# An antibody against a DUF1840 protein, side chain by side chain

The target is a DUF1840 domain-containing protein from Burkholderiales, and the binder is an antibody Fv, numbered sequentially along each chain.

Target sequence: MLYKFKSKATGDLIMLEPNGRRVLQLIGKSPDPTGIIQPAQMPAAIAALEAAVAQEEAEHKAAEQEAEAKGEKLPPKADTVSLRQRAVPFIDMLRRSEAAGHDVVWGV

Starting design: VH: EVQLVESGGGLVQPGGSLRLSCAASGFIFQFSQIHWVRQAPGKGLEWVASINLIVGSTSYADSVKGRFTISADTSKNTAYLQMNSLRAEDTAVYYCARQFDLYIRYWGQGTLVTVSS VL: DIQMTQSPSSLSASVGDRVTITCRASQSIYDFLAWYQQKPGKAPKLLIYSADKLQSGVPSRFSGSRSGTDFTLTISSLQPEDFATYYCQQADSSPRTFGQGTKVEIK

Here is the predicted structure of the unmutated complex.
Amino acid sequence: MLYKFKSKATGDLIMLEPNGRRVLQLIGKSPDPTGIIQPAQMPAAIAALEAAVAQEEAEHKAAEQEAEAKGEKLPPKADTVSLRQRAVPFIDMLRRSEAAGHDVVWGV
Amino acid sequence: EVQLVESGGGLVQPGGSLRLSCAASGFIFQFSQIHWVRQAPGKGLEWVASINLIVGSTSYADSVKGRFTISADTSKNTAYLQMNSLRAEDTAVYYCARQFDLYIRYWGQGTLVTVSS
Amino acid sequence: DIQMTQSPSSLSASVGDRVTITCRASQSIYDFLAWYQQKPGKAPKLLIYSADKLQSGVPSRFSGSRSGTDFTLTISSLQPEDFATYYCQQADSSPRTFGQGTKVEIK
């Protein structure tokens, strides 16, 4: 199943269901099949996503430093997309939608 | 260093009220998600409530909806759990905890609430 | 609500044993699952997040895996400090729900 996020300010953004559920939870929205983010909510949503990306990157850096200090290698990176790679298109949609005063909706 | 310190627990009669506090430090409180999780004596963990301070949203377990209110004062870096209409089954250690990503990562020491005649 | 069925409820093991604890979700939660360790009188401590990712500072003898809605916590060689109660928690949906716990005792 897919999430399809829509805004009059941008093209549609499609995410696989687990990715869509994760980003919605990070911004404090229930991962329901339908929903809305209003322009007034967008600054906080952007801040939440940026904070989550920064923390994931800090944890990855700390793990690399710990492994280096022990003379170990980190396990090979799984075939997964980073939170930054998932979040950047959504942050861009929110920024453009806020600037234009348009909602971001899904499931409609 | 992330720290969460709960306070306000104690003995209260059924039907009574109690307000728990969670003093937080070591992270940007206003950009955080805070949870209350409880554990009855000798029992497992039960999620109670959460607040996302970035967007101001709250969520509650059905067992406490309408009776408990989670809130926060960002000027004091403190979250609260207002517990009204307390019942014997609310007797538990109450933990304050901080979410990062999807996962509850940091926990306070807990505060005991005893609801008994 | 998503039920998390954890088994066994308790087990006895010796230092050096391989210990396996399972948790089943009542519906898909993807890999949105955490494992916690709790010692008597202490708060829970995060061990594993995203089903199989080790939290910083947690010994490598702990590992997690997923097969569909079945999740497993493994301790490859039990140490004295590992005698505790272990909980799974789903992080997919509100309300968040925990498994009932597995008490690991010294034999």

Every structure and verdict here comes from a model's calculations, with nothing measured at the bench.

The light chain starts against target Glu17, Pro18, Arg21 and Gln25. The heavy-chain loop CDR-H3 reaches target Arg22, Gln25, Gln55 and Glu59, while CDR-H2 rests on target Ile27, Gly28, Ala44 and Ala48. Each candidate is compared with the baseline, the best design so far.

## The heavy-chain loops

What happens when heavy-chain Ile54, which lies against target Ala44 and Ala48, is trimmed to Val?

Prediction: Binding is essentially unchanged, and the baseline stays. Val keeps both alanines and also touches target Ile27, so a smaller branched side chain seems sufficient.

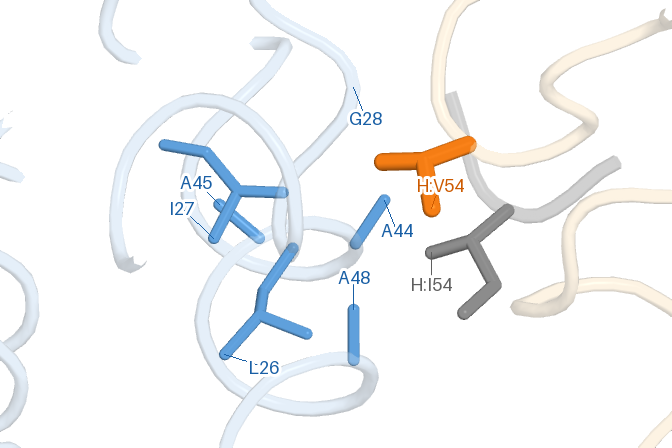
Heavy-chain Ile54 to Val near target Ile27, Ala44 and Ala48, with the old side chain gray, the new one orange and the target blue. Throughout, dashed lines are the polar contacts of just the one model drawn; some don't hold up in repeat predictions, and the text doesn't count them.

How about heavy-chain Ile54 to Trp, Asp101 to Leu and Arg105 to Thr? Ile54 covers the alanines, while Asp101 and Arg105 form salt bridges with target Arg22 and Glu59, respectively.

Prediction: Affinity falls steeply, and the model cannot place the antibody reliably. Lost charge pairs or crowding by Trp could be responsible.

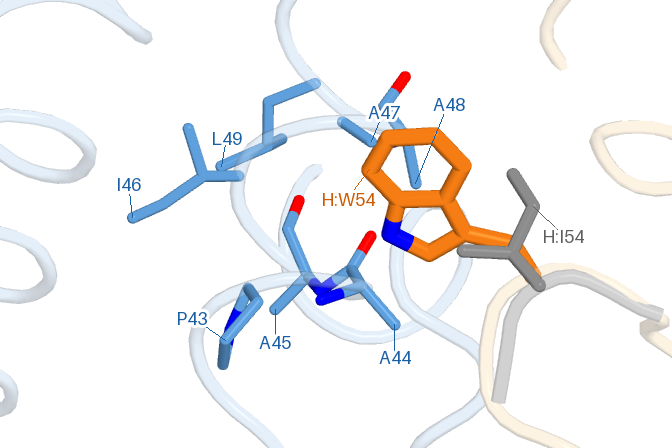
Heavy-chain Ile54 to Trp, overlaid on the baseline pose near target Ala44, Ala47 and Ala48.

## The light chain around target Arg21

What does light-chain Tyr30 to Glu do? The tyrosine hydrogen-bonds to target Glu17 and lies against Pro18 and Arg21.

Prediction: The antibody is far less likely to bind, and no dependable pose emerges. Glu probably gives up the ring's broad contact while bringing negative charge near target Glu17.

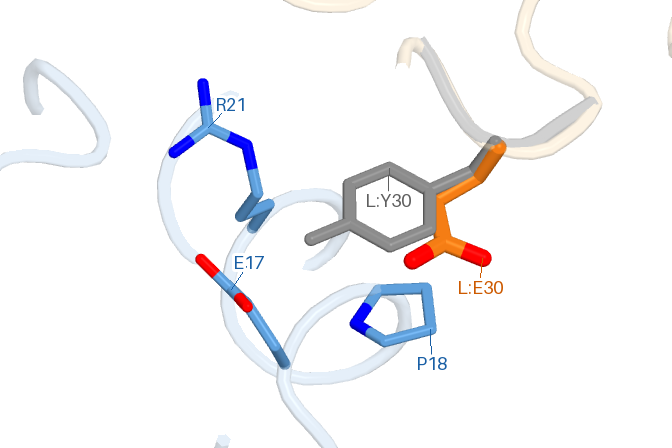
Light-chain Tyr30 to Glu, overlaid on the baseline pose near target Glu17, Pro18 and Arg21.

And light-chain Asp92 to Met? Asp92 makes a salt bridge with target Arg21 and a backbone hydrogen bond to Gln25.

Prediction: The mutation is severely damaging, leaving the binding geometry uncertain. A likely reason is that Met offers the arginine no good polar partner.

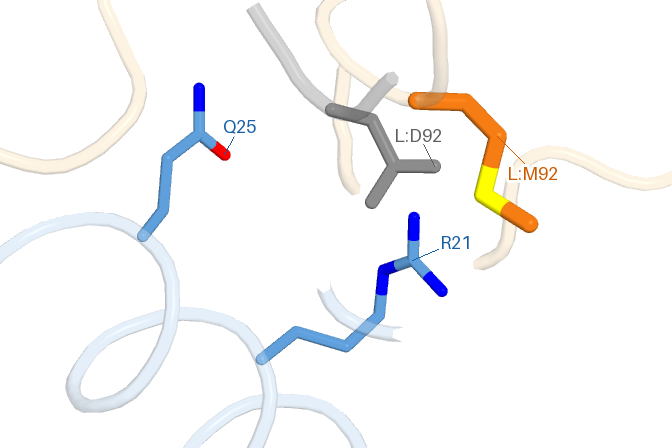
Light-chain Asp92 to Met beside target Arg21 and Gln25.

What comes of pairing heavy-chain Gln30 to Lys with light-chain Tyr30 to Phe? Gln30 has no lasting target contact, while Tyr30 meets target Glu17, Pro18 and Arg21.

Prediction: Affinity rises, and this becomes the baseline. Phe keeps the packing without the hydrogen bond to Glu17, suggesting the hydroxyl is dispensable. Lys makes no lasting contact either, so the contacts leave the gain unexplained.

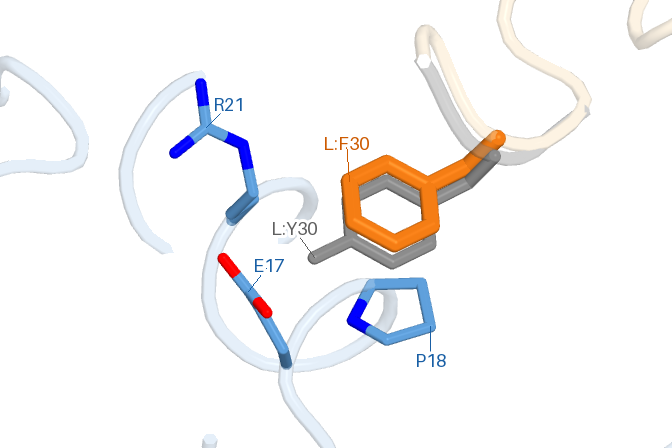
Light-chain Tyr30 to Phe beside target Glu17, Pro18 and Arg21.

## The target loop at Gly28

What if heavy-chain Asn52, which rests on target Gly28, becomes His?

Prediction: Binding is greatly improved, and His52 is carried forward. It stays on Gly28 and adds a hydrogen bond to the backbone of target Leu26. Heavy-chain Ser57 gains one to the Gly28 backbone, although heavy-chain Gln33 loses its bond to target Gln25. The ring plausibly combines snug packing with the reach to meet an exposed backbone group.

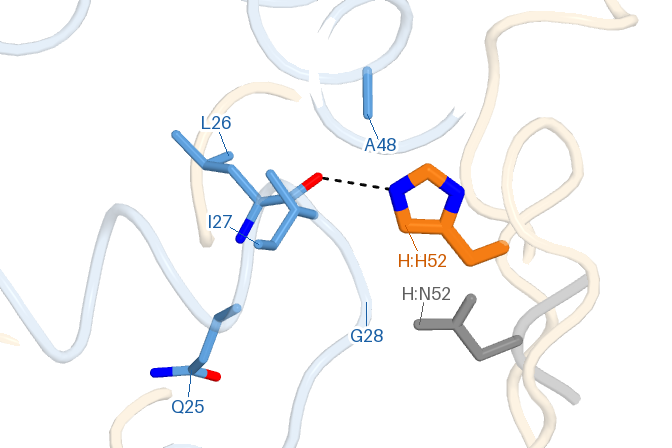
Heavy-chain Asn52 to His near target Leu26, Ile27 and Gly28.

## Both chains on the target helices

How do light-chain Phe30 to Val and Asp92 to Tyr fare together? Phe30 covers target Glu17, Pro18 and Arg21, and Asp92 pairs with Arg21.

Prediction: The candidate is less likely to bind. Val touches only Pro18, while Tyr hydrogen-bonds to Glu17 and Arg21. Those bonds may not repay the lost packing and salt bridge.

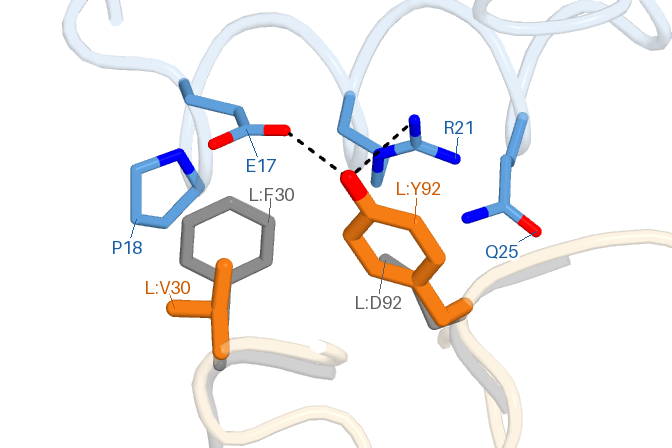
Light-chain Phe30 to Val and Asp92 to Tyr near target Glu17, Pro18, Arg21 and Gln25.

What about heavy-chain Ile54 to Phe and Phe100 to Tyr, with light-chain Ala91 to Gln? Ile54 sits on target Ala44, Ala47 and Ala48, and Phe100 on Gln55, Glu56 and Glu59. The Ala91 backbone bonds to target Gln25.

Prediction: Binding is sharply reduced, with no trustworthy placement. All three side chains grow, so crowding is plausible, but its source is unclear.

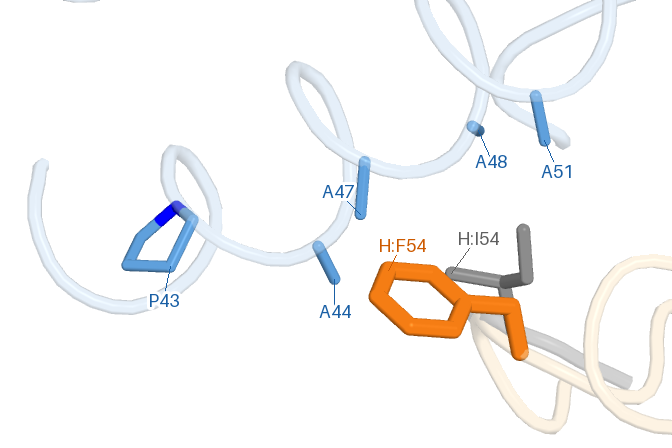
Heavy-chain Ile54 to Phe, overlaid on the baseline pose near target Ala44, Ala47 and Ala48.

What follows from heavy-chain Asp101 to Asn plus light-chain Phe30 to Thr? Asp101 pairs with target Arg22 but lies near the like-charged Glu56, and Phe30 spans target Glu17, Pro18 and Arg21.

Prediction: Affinity falls a long way. Asn only grazes target Arg22 and Leu26, Thr misses Arg21, and heavy-chain His52 and Ser57 lose contact with target Gly28. Any relief from repulsion appears outweighed by these losses.

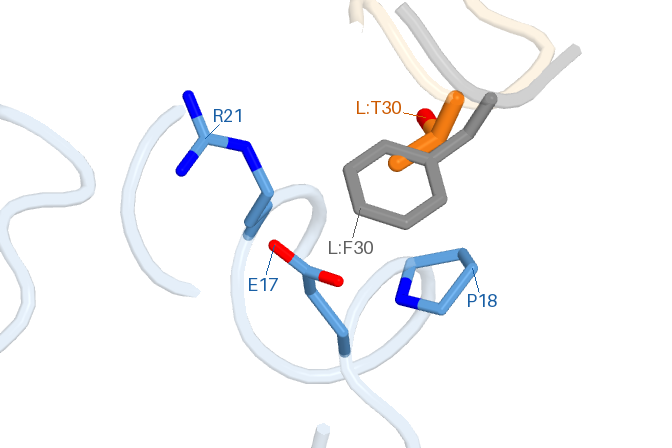
Light-chain Phe30 to Thr beside target Glu17, Pro18 and Arg21.

Suppose heavy-chain Arg98 goes to Val, light-chain Phe32 to Val and light-chain Ala91 to Gln? Arg98 brushes target Gln55, Phe32 rests on Pro18, and Ala91 bonds through its backbone to Gln25.

Prediction: The combination is damaging. Neither valine holds a target contact, and Gln91 merely skims Gln25. Uncovering Pro18 and losing the backbone bond may both contribute.

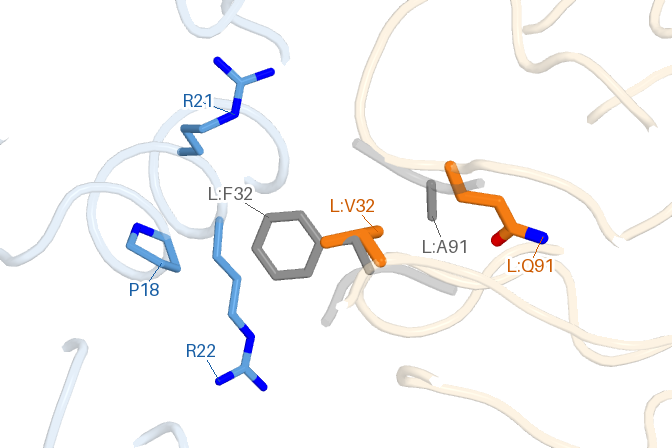
Light-chain Phe32 to Val and Ala91 to Gln near target Pro18, Arg21 and Arg22.

What is the effect of heavy-chain Asp101 to Arg and Leu102 to Val, with light-chain Ser93 to Asn? Asp101 pairs with target Arg22, Leu102 nestles against Arg22, Gln25 and Leu26, and Ser93 grazes Arg21.

Prediction: Binding is reduced. Arg101 forms a salt bridge with target Glu56, but neither it nor Val102 engages Arg22, and Asn93 makes only glancing contacts. Target Arg22 may be the more valuable partner.

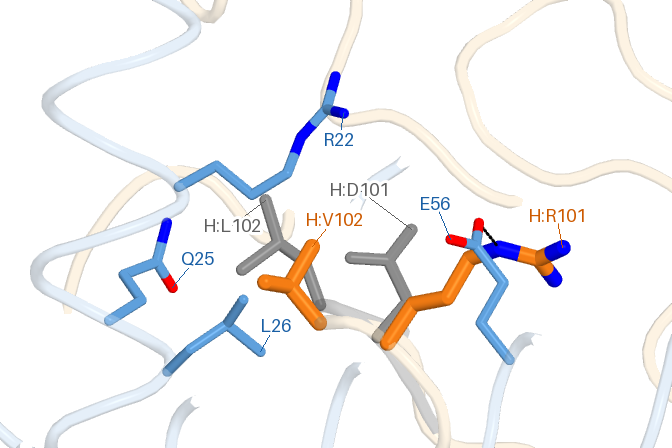
Heavy-chain Asp101 to Arg and Leu102 to Val near target Arg22, Gln25, Leu26 and Glu56.

How does the model judge heavy-chain Leu102 to Ala and Tyr106 to Phe, with light-chain Ala91 to Met? Leu102 fits against target Arg22, Gln25 and Leu26, Tyr106 hydrogen-bonds to Glu59, and Ala91 bonds to Gln25.

Prediction: The antibody is much less likely to bind and finds no convincing pose. Ala could leave a gap, Phe lacks the bonding hydroxyl, and Met may crowd Gln25. Their effects cannot be separated.

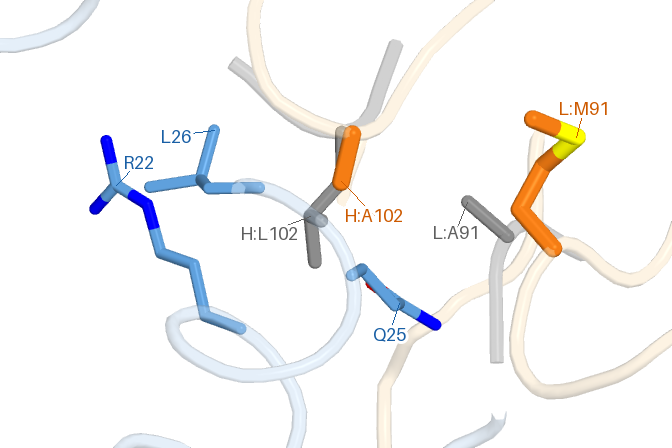
Heavy-chain Leu102 to Ala and light-chain Ala91 to Met near target Arg22, Gln25 and Leu26.

What about heavy-chain Ser57 to Tyr with light-chain Asp92 to Arg? Ser57 bonds to the target Gly28 backbone, and Asp92 pairs with target Arg21.

Prediction: Affinity falls heavily, and the pose is unresolved. Arg92 would face another positive charge, and Tyr may be too large for the serine's place.

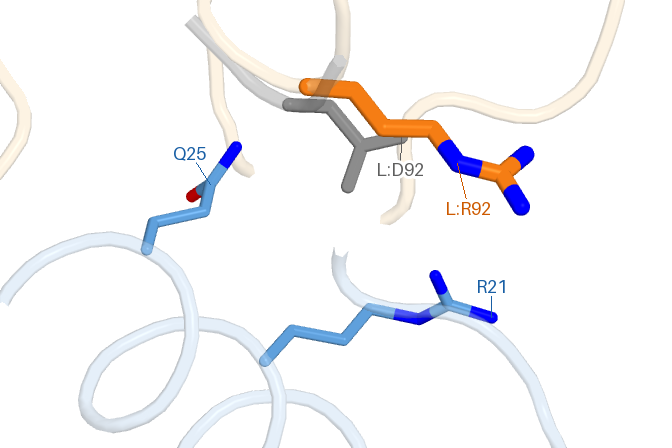
Light-chain Asp92 to Arg beside target Arg21 and Gln25.

What results from heavy-chain Phe31 to Met, with light-chain Phe30 to Trp and Asp92 to Asn? Phe31 touches target Ala51, Phe30 covers Glu17, Pro18 and Arg21, and Asp92 makes its Arg21 salt bridge.

Prediction: The set is advantageous and becomes the baseline. Met makes only light contacts, Trp covers Glu17 and Pro18, and light-chain Phe32 now reaches target Arg21 and Arg22. Asn hydrogen-bonds to Arg21 and keeps the backbone bonds to Arg21 and Gln25. A neutral polar partner apparently suffices here, though no single mutation can take the credit.

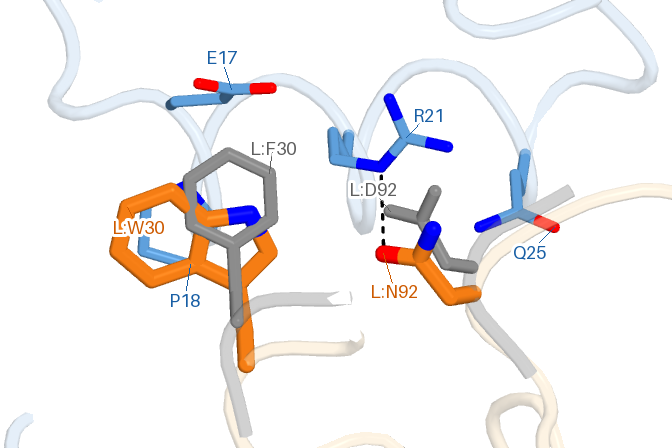
Light-chain Phe30 to Trp and Asp92 to Asn near target Glu17, Pro18, Arg21 and Gln25.

## CDR-L2 and target Glu59

What do light-chain Asp52 to Glu and Ser56 to Thr change? Asp52 has no persistent contact, while Ser56 hydrogen-bonds to target Glu59 and lies against Ala62 and Ala63.

Prediction: The pair is tolerated, and the baseline stands. Glu brushes target Lys77. Thr keeps a side-chain bond to Glu59 but loses the backbone bond and alanine contacts, which seem to matter little.

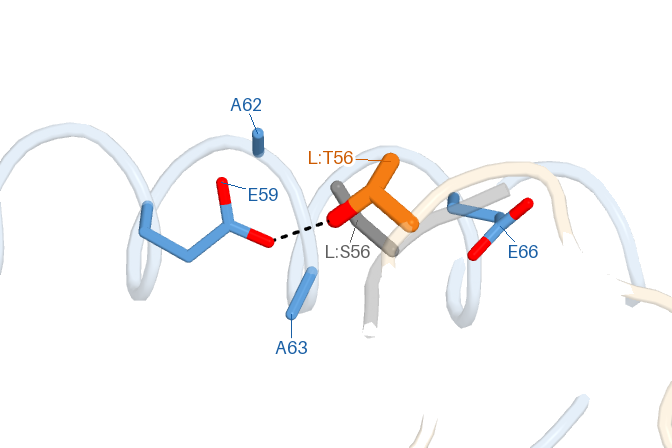
Light-chain Ser56 to Thr near target Glu59, Ala62 and Ala63.

## The whole interface

The best design carries heavy-chain Gln30 to Lys, Phe31 to Met and Asn52 to His, plus light-chain Tyr30 to Trp and Asp92 to Asn. Its predicted binding is greatly improved over the start, and the model is confident of the interface.

Final design: VH: EVQLVESGGGLVQPGGSLRLSCAASGFIFKMSQIHWVRQAPGKGLEWVASIHLIVGSTSYADSVKGRFTISADTSKNTAYLQMNSLRAEDTAVYYCARQFDLYIRYWGQGTLVTVSS VL: DIQMTQSPSSLSASVGDRVTITCRASQSIWDFLAWYQQKPGKAPKLLIYSADKLQSGVPSRFSGSRSGTDFTLTISSLQPEDFATYYCQQANSSPRTFGQGTKVEIK

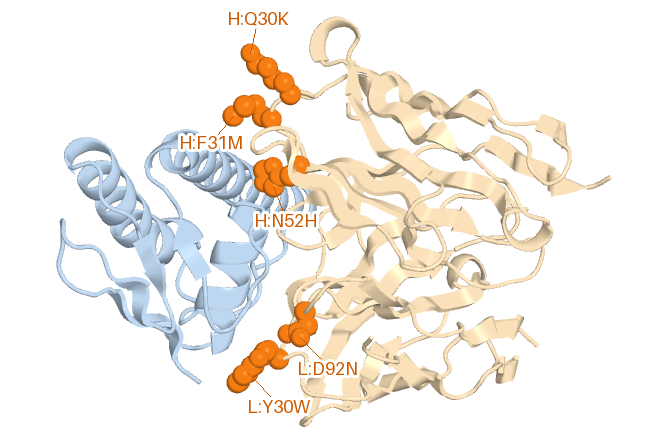
The final complex, with the target pale blue, the binder pale orange and side chains that differ from the start as orange spheres.

The predictions most clearly favor His at heavy-chain 52, bonding to the target Leu26 backbone. They also favor aromatic rings at light-chain 30 and 32 over target Pro18, and a compact polar residue, Asn or Asp, at light-chain 92 facing target Arg21. Ile or Val at heavy-chain 54 suits the target's alanine patch.

On evidence from combined mutations, they favor keeping heavy-chain Asp101 and Leu102 against target Arg22, heavy-chain Phe100 and Arg105 at target Glu59, and light-chain Ala91 beside target Gln25.

They argue against Glu or small side chains at light-chain 30 and Met, Arg or Tyr at light-chain 92. More tentatively, they disfavor aromatic bulk at heavy-chain 54 and larger residues at light-chain 91.